Q: What are the two sequences?

A: The target is a DUF6944 family repetitive protein from Bacillales, possibly a single domain of it: MDNRTKALVGSWIQAVGTTMSAISNTSLTIREEAFSSYLDLWGNVLQGTGNALVADSEEELSLDKWGNKIQSTGNLVNVVGFLADVSEEVETELNIKGNLIQSAGGSLSFADALNEDLTESSFYDIYGNLLQIIGNSMQGIAGIKELKSADGELINTIGGWIQAVGSILTLISTIKNV

The starting design is a 71-residue minibinder: SQEEIMQKLASYVFDLTSPDTPAGRRFDRRLRRRFDRRFGRPRRFDRRPSPDASPDDRPLFELLAEFLDAL

Q: What does the site look like?

A: It is mostly helical. The target's Tyr38, Leu41, Trp42, Val45, Leu76, Val79, Val80 and Leu83 form a hydrophobic surface, met by the binder's three helices. Target Asp56 lies at one edge, and Asp85, Glu88, Glu89, Glu91 and Glu146 make another edge acidic. All structures and binding outcomes here are computational estimates, and none has been measured.

Q: The first round puts tryptophan in place of Arg30, in the binder's second helix. What happens?

A: It is predicted to be tolerated, with no gain, so the starting design remains the incumbent, the best so far. Arg30 hydrogen-bonds to the backbone of target Leu83 and touches Asp85. Tryptophan gives up that bond but lies against Leu83, Ala84 and Asp85, perhaps an even trade.

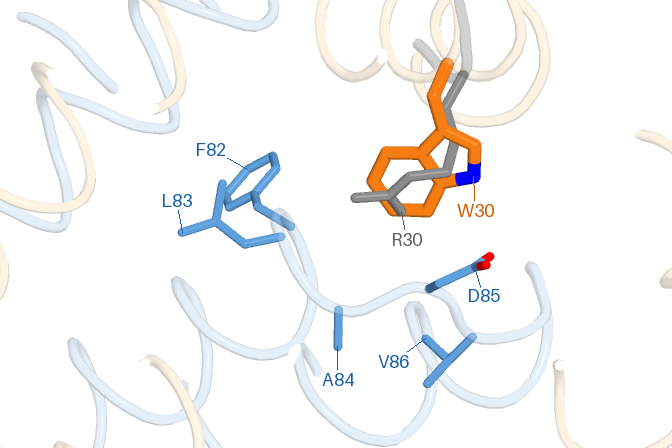
Tryptophan in place of Arg30 near target Leu83, Ala84 and Asp85, with the old side chain gray, the new one orange and target residues blue. Here and below, any dashes link polar atoms that lie close in one sampled model; the text goes by what most predictions agree on, which may be fewer bonds.

Q: What about alanine in place of Glu3, in the first helix?

A: That ranks better and becomes the incumbent. Glu3 touches target Leu53 but holds a negative charge close to Asp56. Alanine fits against Ala52 and Leu53, while its backbone and the binder's Ser1 both hydrogen-bond to Asp56. Relief of charge repulsion is the likely benefit.

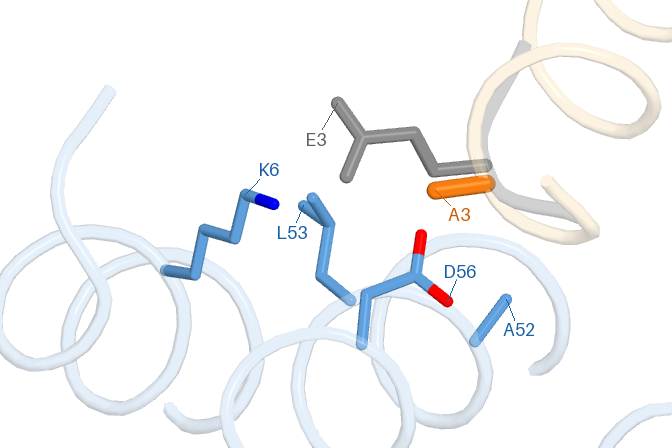
Alanine in place of Glu3, with target Ala52, Leu53 and Asp56.

Q: And proline in place of Leu16, in the same helix?

A: It scores far below the incumbent and is dropped. Leucine rests on target Leu83, whereas proline makes no lasting contact. Proline also lacks the amide hydrogen that helical bonding needs, so it may distort the helix.

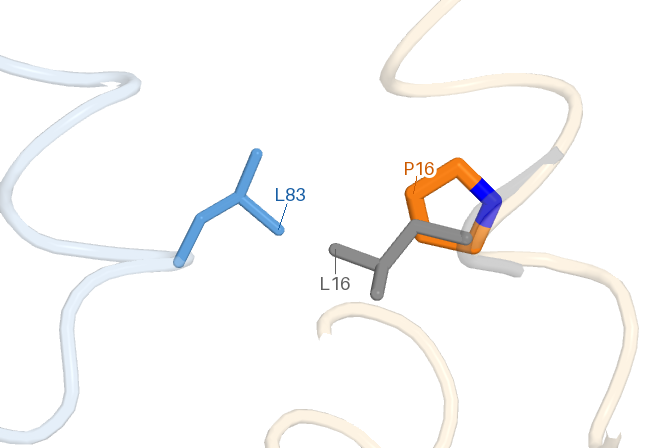
Proline in place of Leu16, beside target Leu83.

Q: How does tyrosine in place of Met6 fare, together with asparagine in place of Phe35?

A: The pair is predicted to stabilize the complex, and both carry forward. Tyrosine keeps methionine's contacts with target Gly48 and Thr49, extends to Ser72 and Leu76, and hydrogen-bonds to their backbone. In the second helix, asparagine still touches target Glu33 and adds a bond to its backbone. Either substitution could account for the gain.

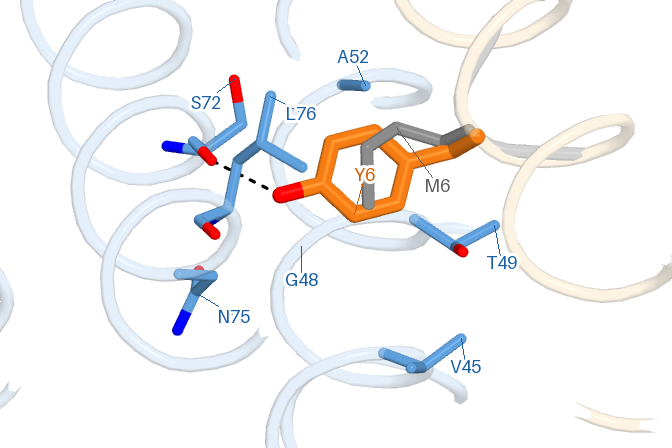
Tyrosine in place of Met6, among target Gly48, Thr49, Ser72 and Leu76.

Q: What does lysine in place of Arg30 do?

A: It ranks worse, so arginine stays. Arg30 now bonds to the backbone of target Leu83 and forms a salt bridge with Asp85. Lysine turns to Glu91 and the backbone of Gly81, Phe82 and Ala84. Meanwhile the binder's Phe27 and Asp28 lose hold of target Tyr38, so the new bonds may come at the expense of the surrounding fit.

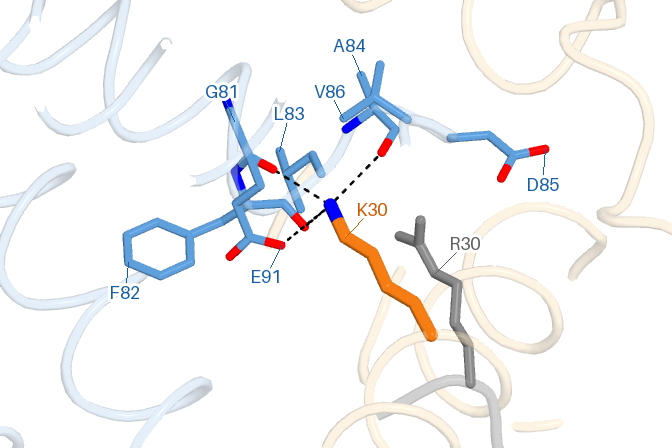
Lysine in place of Arg30, with target residues Gly81 to Val86 and Glu91.

Q: Next come aspartate in place of Phe14 and glutamate in place of Phe61. What is the result?

A: Together they are predicted to be highly damaging and are discarded. Aspartate still touches target Trp42, but glutamate, in the third helix, loses phenylalanine's contact with Val80. Both bring charge to hydrophobic surface, where shedding water is probably costly, though the blame cannot be divided.

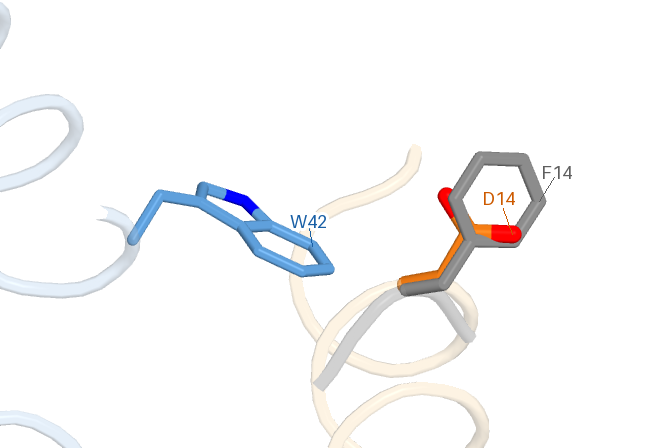
Aspartate in place of Phe14, beside target Trp42.

Q: What of serine in place of Phe45, with threonine in place of Phe67?

A: This design scores far below the incumbent, and neither substitution is kept. From a binder loop, Phe45 reaches target Glu88, Thr92, Glu146 and Leu147; serine holds none of them. In the third helix, threonine retains target Thr73 and Leu76 but loses Ser72. Removing two large rings plausibly leaves too little surface buried.

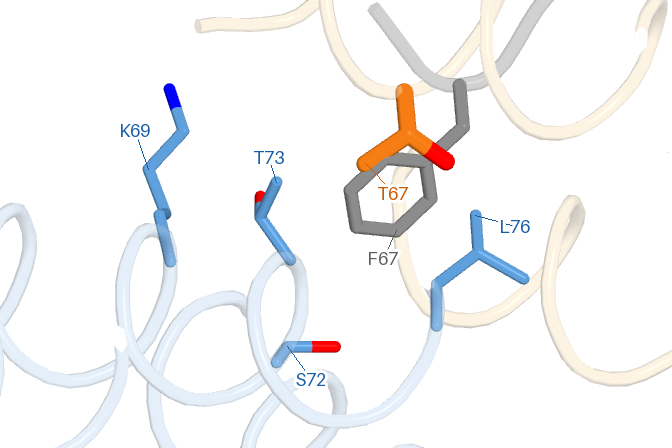
Threonine in place of Phe67, with target Ser72, Thr73 and Leu76.

Q: And histidine in place of Phe14, with isoleucine in place of Leu16?

A: The design ranks about level, leaving the incumbent unchanged. Histidine meets target Trp42 as phenylalanine does, and isoleucine takes over the contact with Leu83. A ring for a ring and one aliphatic group for another seem to preserve the fit.

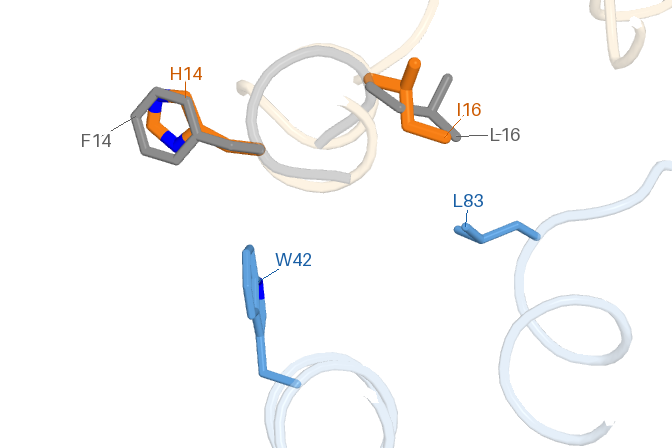
Histidine in place of Phe14 and isoleucine in place of Leu16, with target Trp42 and Leu83.

Q: How about glutamate in place of Ala10, in the first helix?

A: It is predicted to be tolerated, without displacing the incumbent. Alanine only grazes target Trp42 and Val45, while glutamate hydrogen-bonds to Thr49. That bond may merely offset the cost of bringing a charge to the interface.

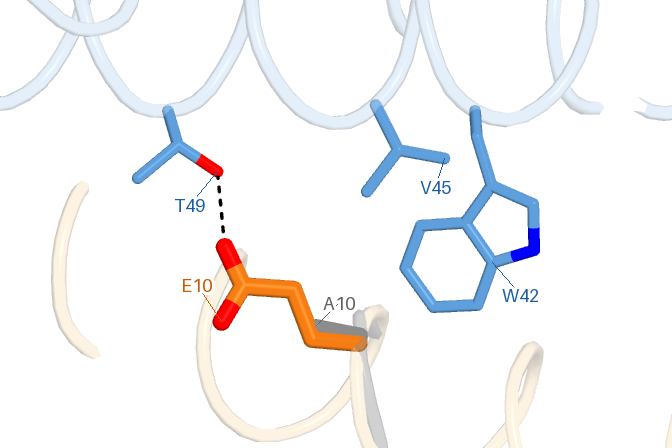
Glutamate in place of Ala10, near target Trp42, Val45 and Thr49.

Q: What follows from alanine in place of Tyr12, also in that helix?

A: The ranking hardly moves, and tyrosine stays. Its contact with target Leu83 disappears, but the binder's Leu16, Phe27 and Leu60 also cover that residue, which may make this ring dispensable.

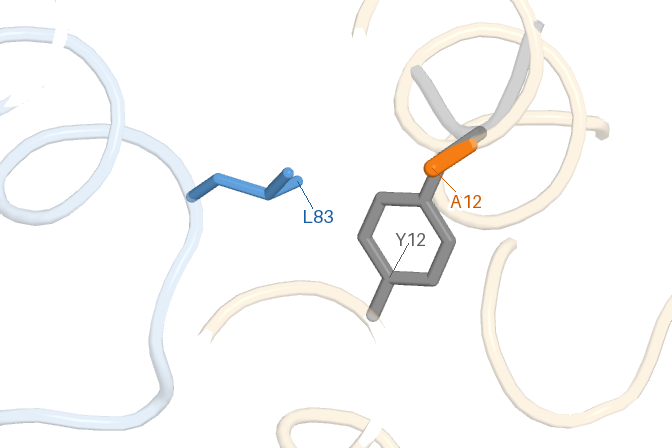
Alanine in place of Tyr12, beside target Leu83.

Q: And alanine in place of Ser50, in the binder's long loop?

A: It scores level with the incumbent and is not adopted. Ser50 touches target Val86 and Ser87 in the starting design, but by now has no persistent contact. Alanine has none either, so little appears to be at stake.

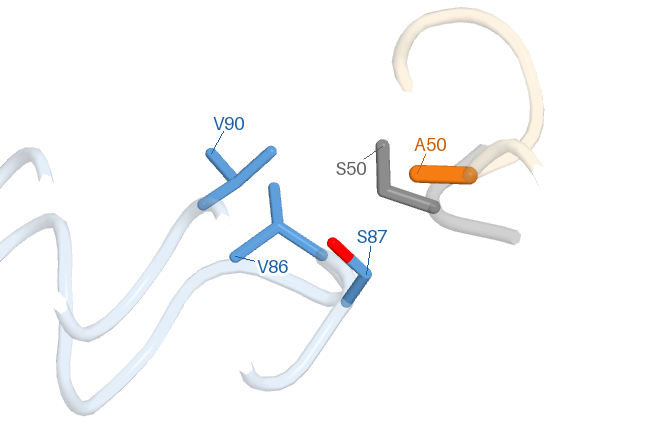
Alanine in place of Ser50, near target Val86, Ser87 and Val90.

Q: What happens with asparagine in place of Leu9 and methionine in place of Arg34?

A: They are predicted to destabilize the complex severely and are set aside. In the incumbent, Leu9 sits against target Leu76 and Val79, while Arg34 bonds to the Val86 backbone and forms salt bridges with Glu88 and Glu91. The variant cannot be placed reliably on the target, so its contacts are unknown. Losing hydrophobic packing, charge pairing or both could be responsible.

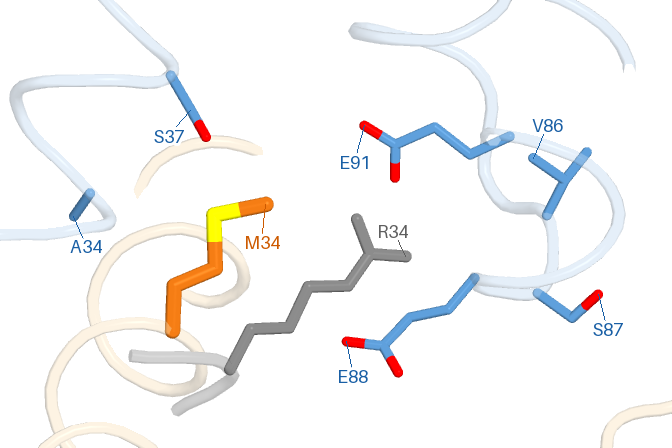
Methionine in place of Arg34, with target Val86, Glu88 and Glu91.

Q: What about glutamate in place of Tyr6?

A: It ranks far worse, and tyrosine is retained. Glutamate still touches target Gly48 and Thr49 and hydrogen-bonds to Ser72, but no longer reaches Leu76. This spot suits methionine and tyrosine better, suggesting that it needs a bulky, uncharged side chain.

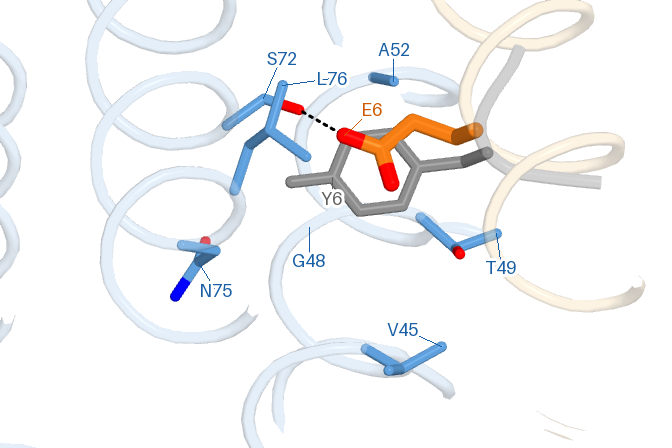
Glutamate in place of Tyr6, among target Gly48, Thr49, Ser72 and Leu76.

Q: How do isoleucine in place of Val13 and arginine in place of Asn35 compare with the incumbent?

A: They score about the same, so neither carries forward. In the first helix, isoleucine keeps valine's contacts with target Leu41 and Trp42 and adds Leu83. Arginine stays against target Glu33 but trades the backbone bond there for a bond to Asn25. Both positions seem to allow some latitude, unless opposite effects cancel.

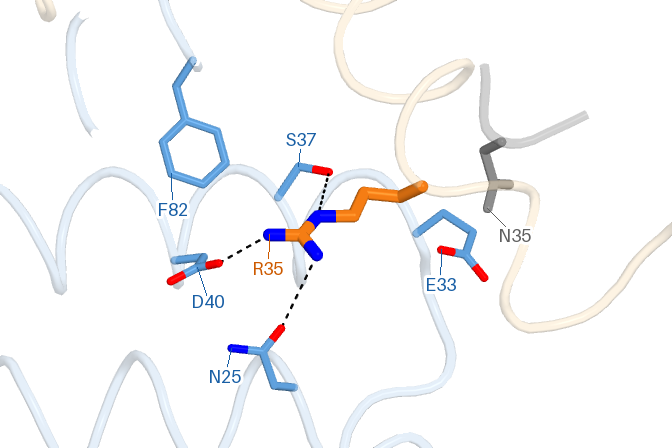
Arginine in place of Asn35 near target Asn25 and Glu33, with the old binder laid onto the new pose.

Q: And tyrosine in place of Phe27, in the second helix?

A: This is predicted to be advantageous, and it becomes the incumbent. The ring still lies against target Tyr38 and Leu83, and the residue gains a hydrogen bond to the Phe82 backbone. The binder's Arg30 also bonds there, and its Arg38 pairs with target Glu88. The added hydroxyl probably supplies a polar anchor without sacrificing packing.

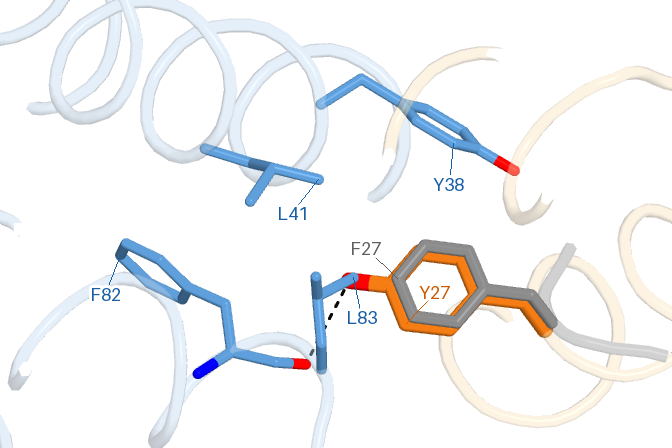
Tyrosine in place of Phe27, with target Tyr38, Leu41, Phe82 and Leu83.

Q: With Tyr27 present, what does lysine in place of Arg30 do?

A: It scores far below the incumbent and is rejected. Arginine bonds to the backbone of target Phe82 and Ala84; lysine does too, adding Gly81 and a salt bridge with Glu91. Yet the binder's Tyr27 loses both its Phe82 bond and its contact with Tyr38. As before, lysine seems to unsettle residue 27, which may outweigh the extra bonds.

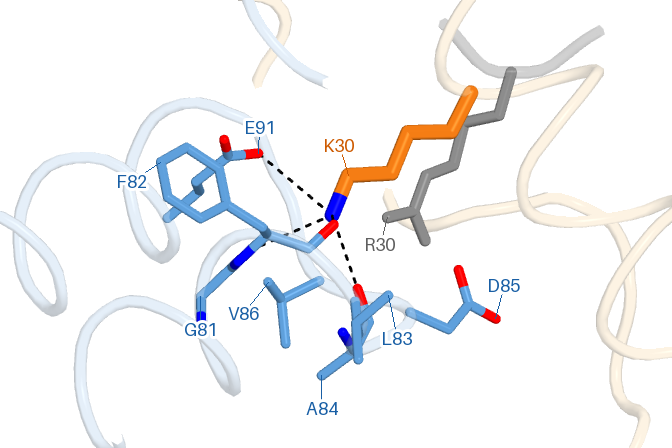
Lysine in place of Arg30, beside target Gly81, Phe82, Ala84 and Glu91.

Q: What about arginine in place of Leu31, in the same helix?

A: It ranks worse, so leucine stays. Leucine rests against target Ser37 and Tyr38. Arginine keeps Ser37 and pairs with Glu91 but leaves Tyr38, and the binder's Arg38 and Arg43 lose their salt bridges to target Glu88 and Glu146. One new charge pair apparently cannot repay those losses.

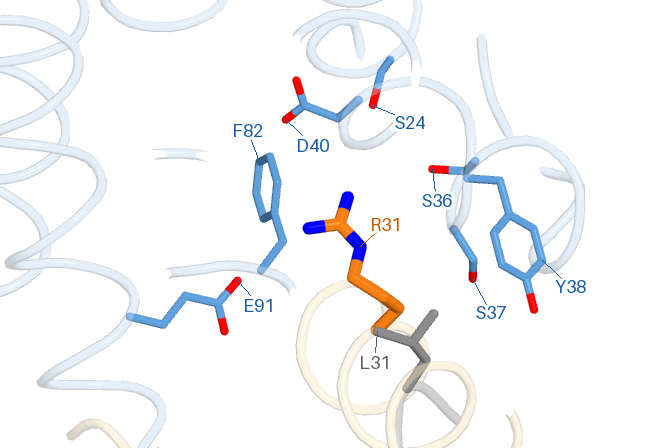
Arginine in place of Leu31, with target Ser37, Tyr38 and Glu91.

Q: Which design is best overall?

A: The one carrying Ala3, Tyr6, Tyr27 and Asn35, which ranks far better than the start and has a confidently predicted interface: SQAEIYQKLASYVFDLTSPDTPAGRRYDRRLRRRNDRRFGRPRRFDRRPSPDASPDDRPLFELLAEFLDAL

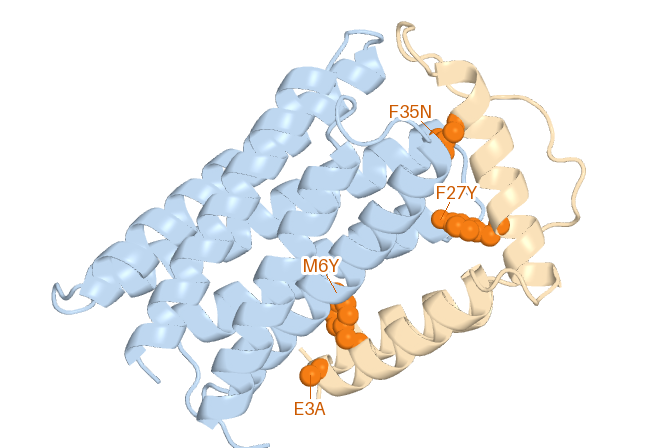
The whole final complex, with the target pale blue, the binder pale orange and side chains that differ from the start as orange spheres.

Q: What does this target want from a binder?

A: The predictions favor bulky, uncharged side chains over its hydrophobic surface, especially ones that also bond to its backbone: the binder's Tyr6 at target Ser72 and Leu76, and Tyr27 at Phe82. They favor a small neutral residue at binder position 3, near target Asp56, and leucine at 31, against Tyr38. Arginine suits position 30, where tryptophan is tolerated in the starting design.

The binder's Leu9, Phe14, Phe45, Phe61 and Phe67 appear to supply packing, and Arg34 charge pairing at the acidic edge, though that evidence comes only from paired substitutions. Binder positions 10, 12 and 50 look more forgiving.

The predictions argue against acidic side chains at binder positions 3 and 6, proline at 16, lysine at 30, and trading established packing for an extra salt bridge.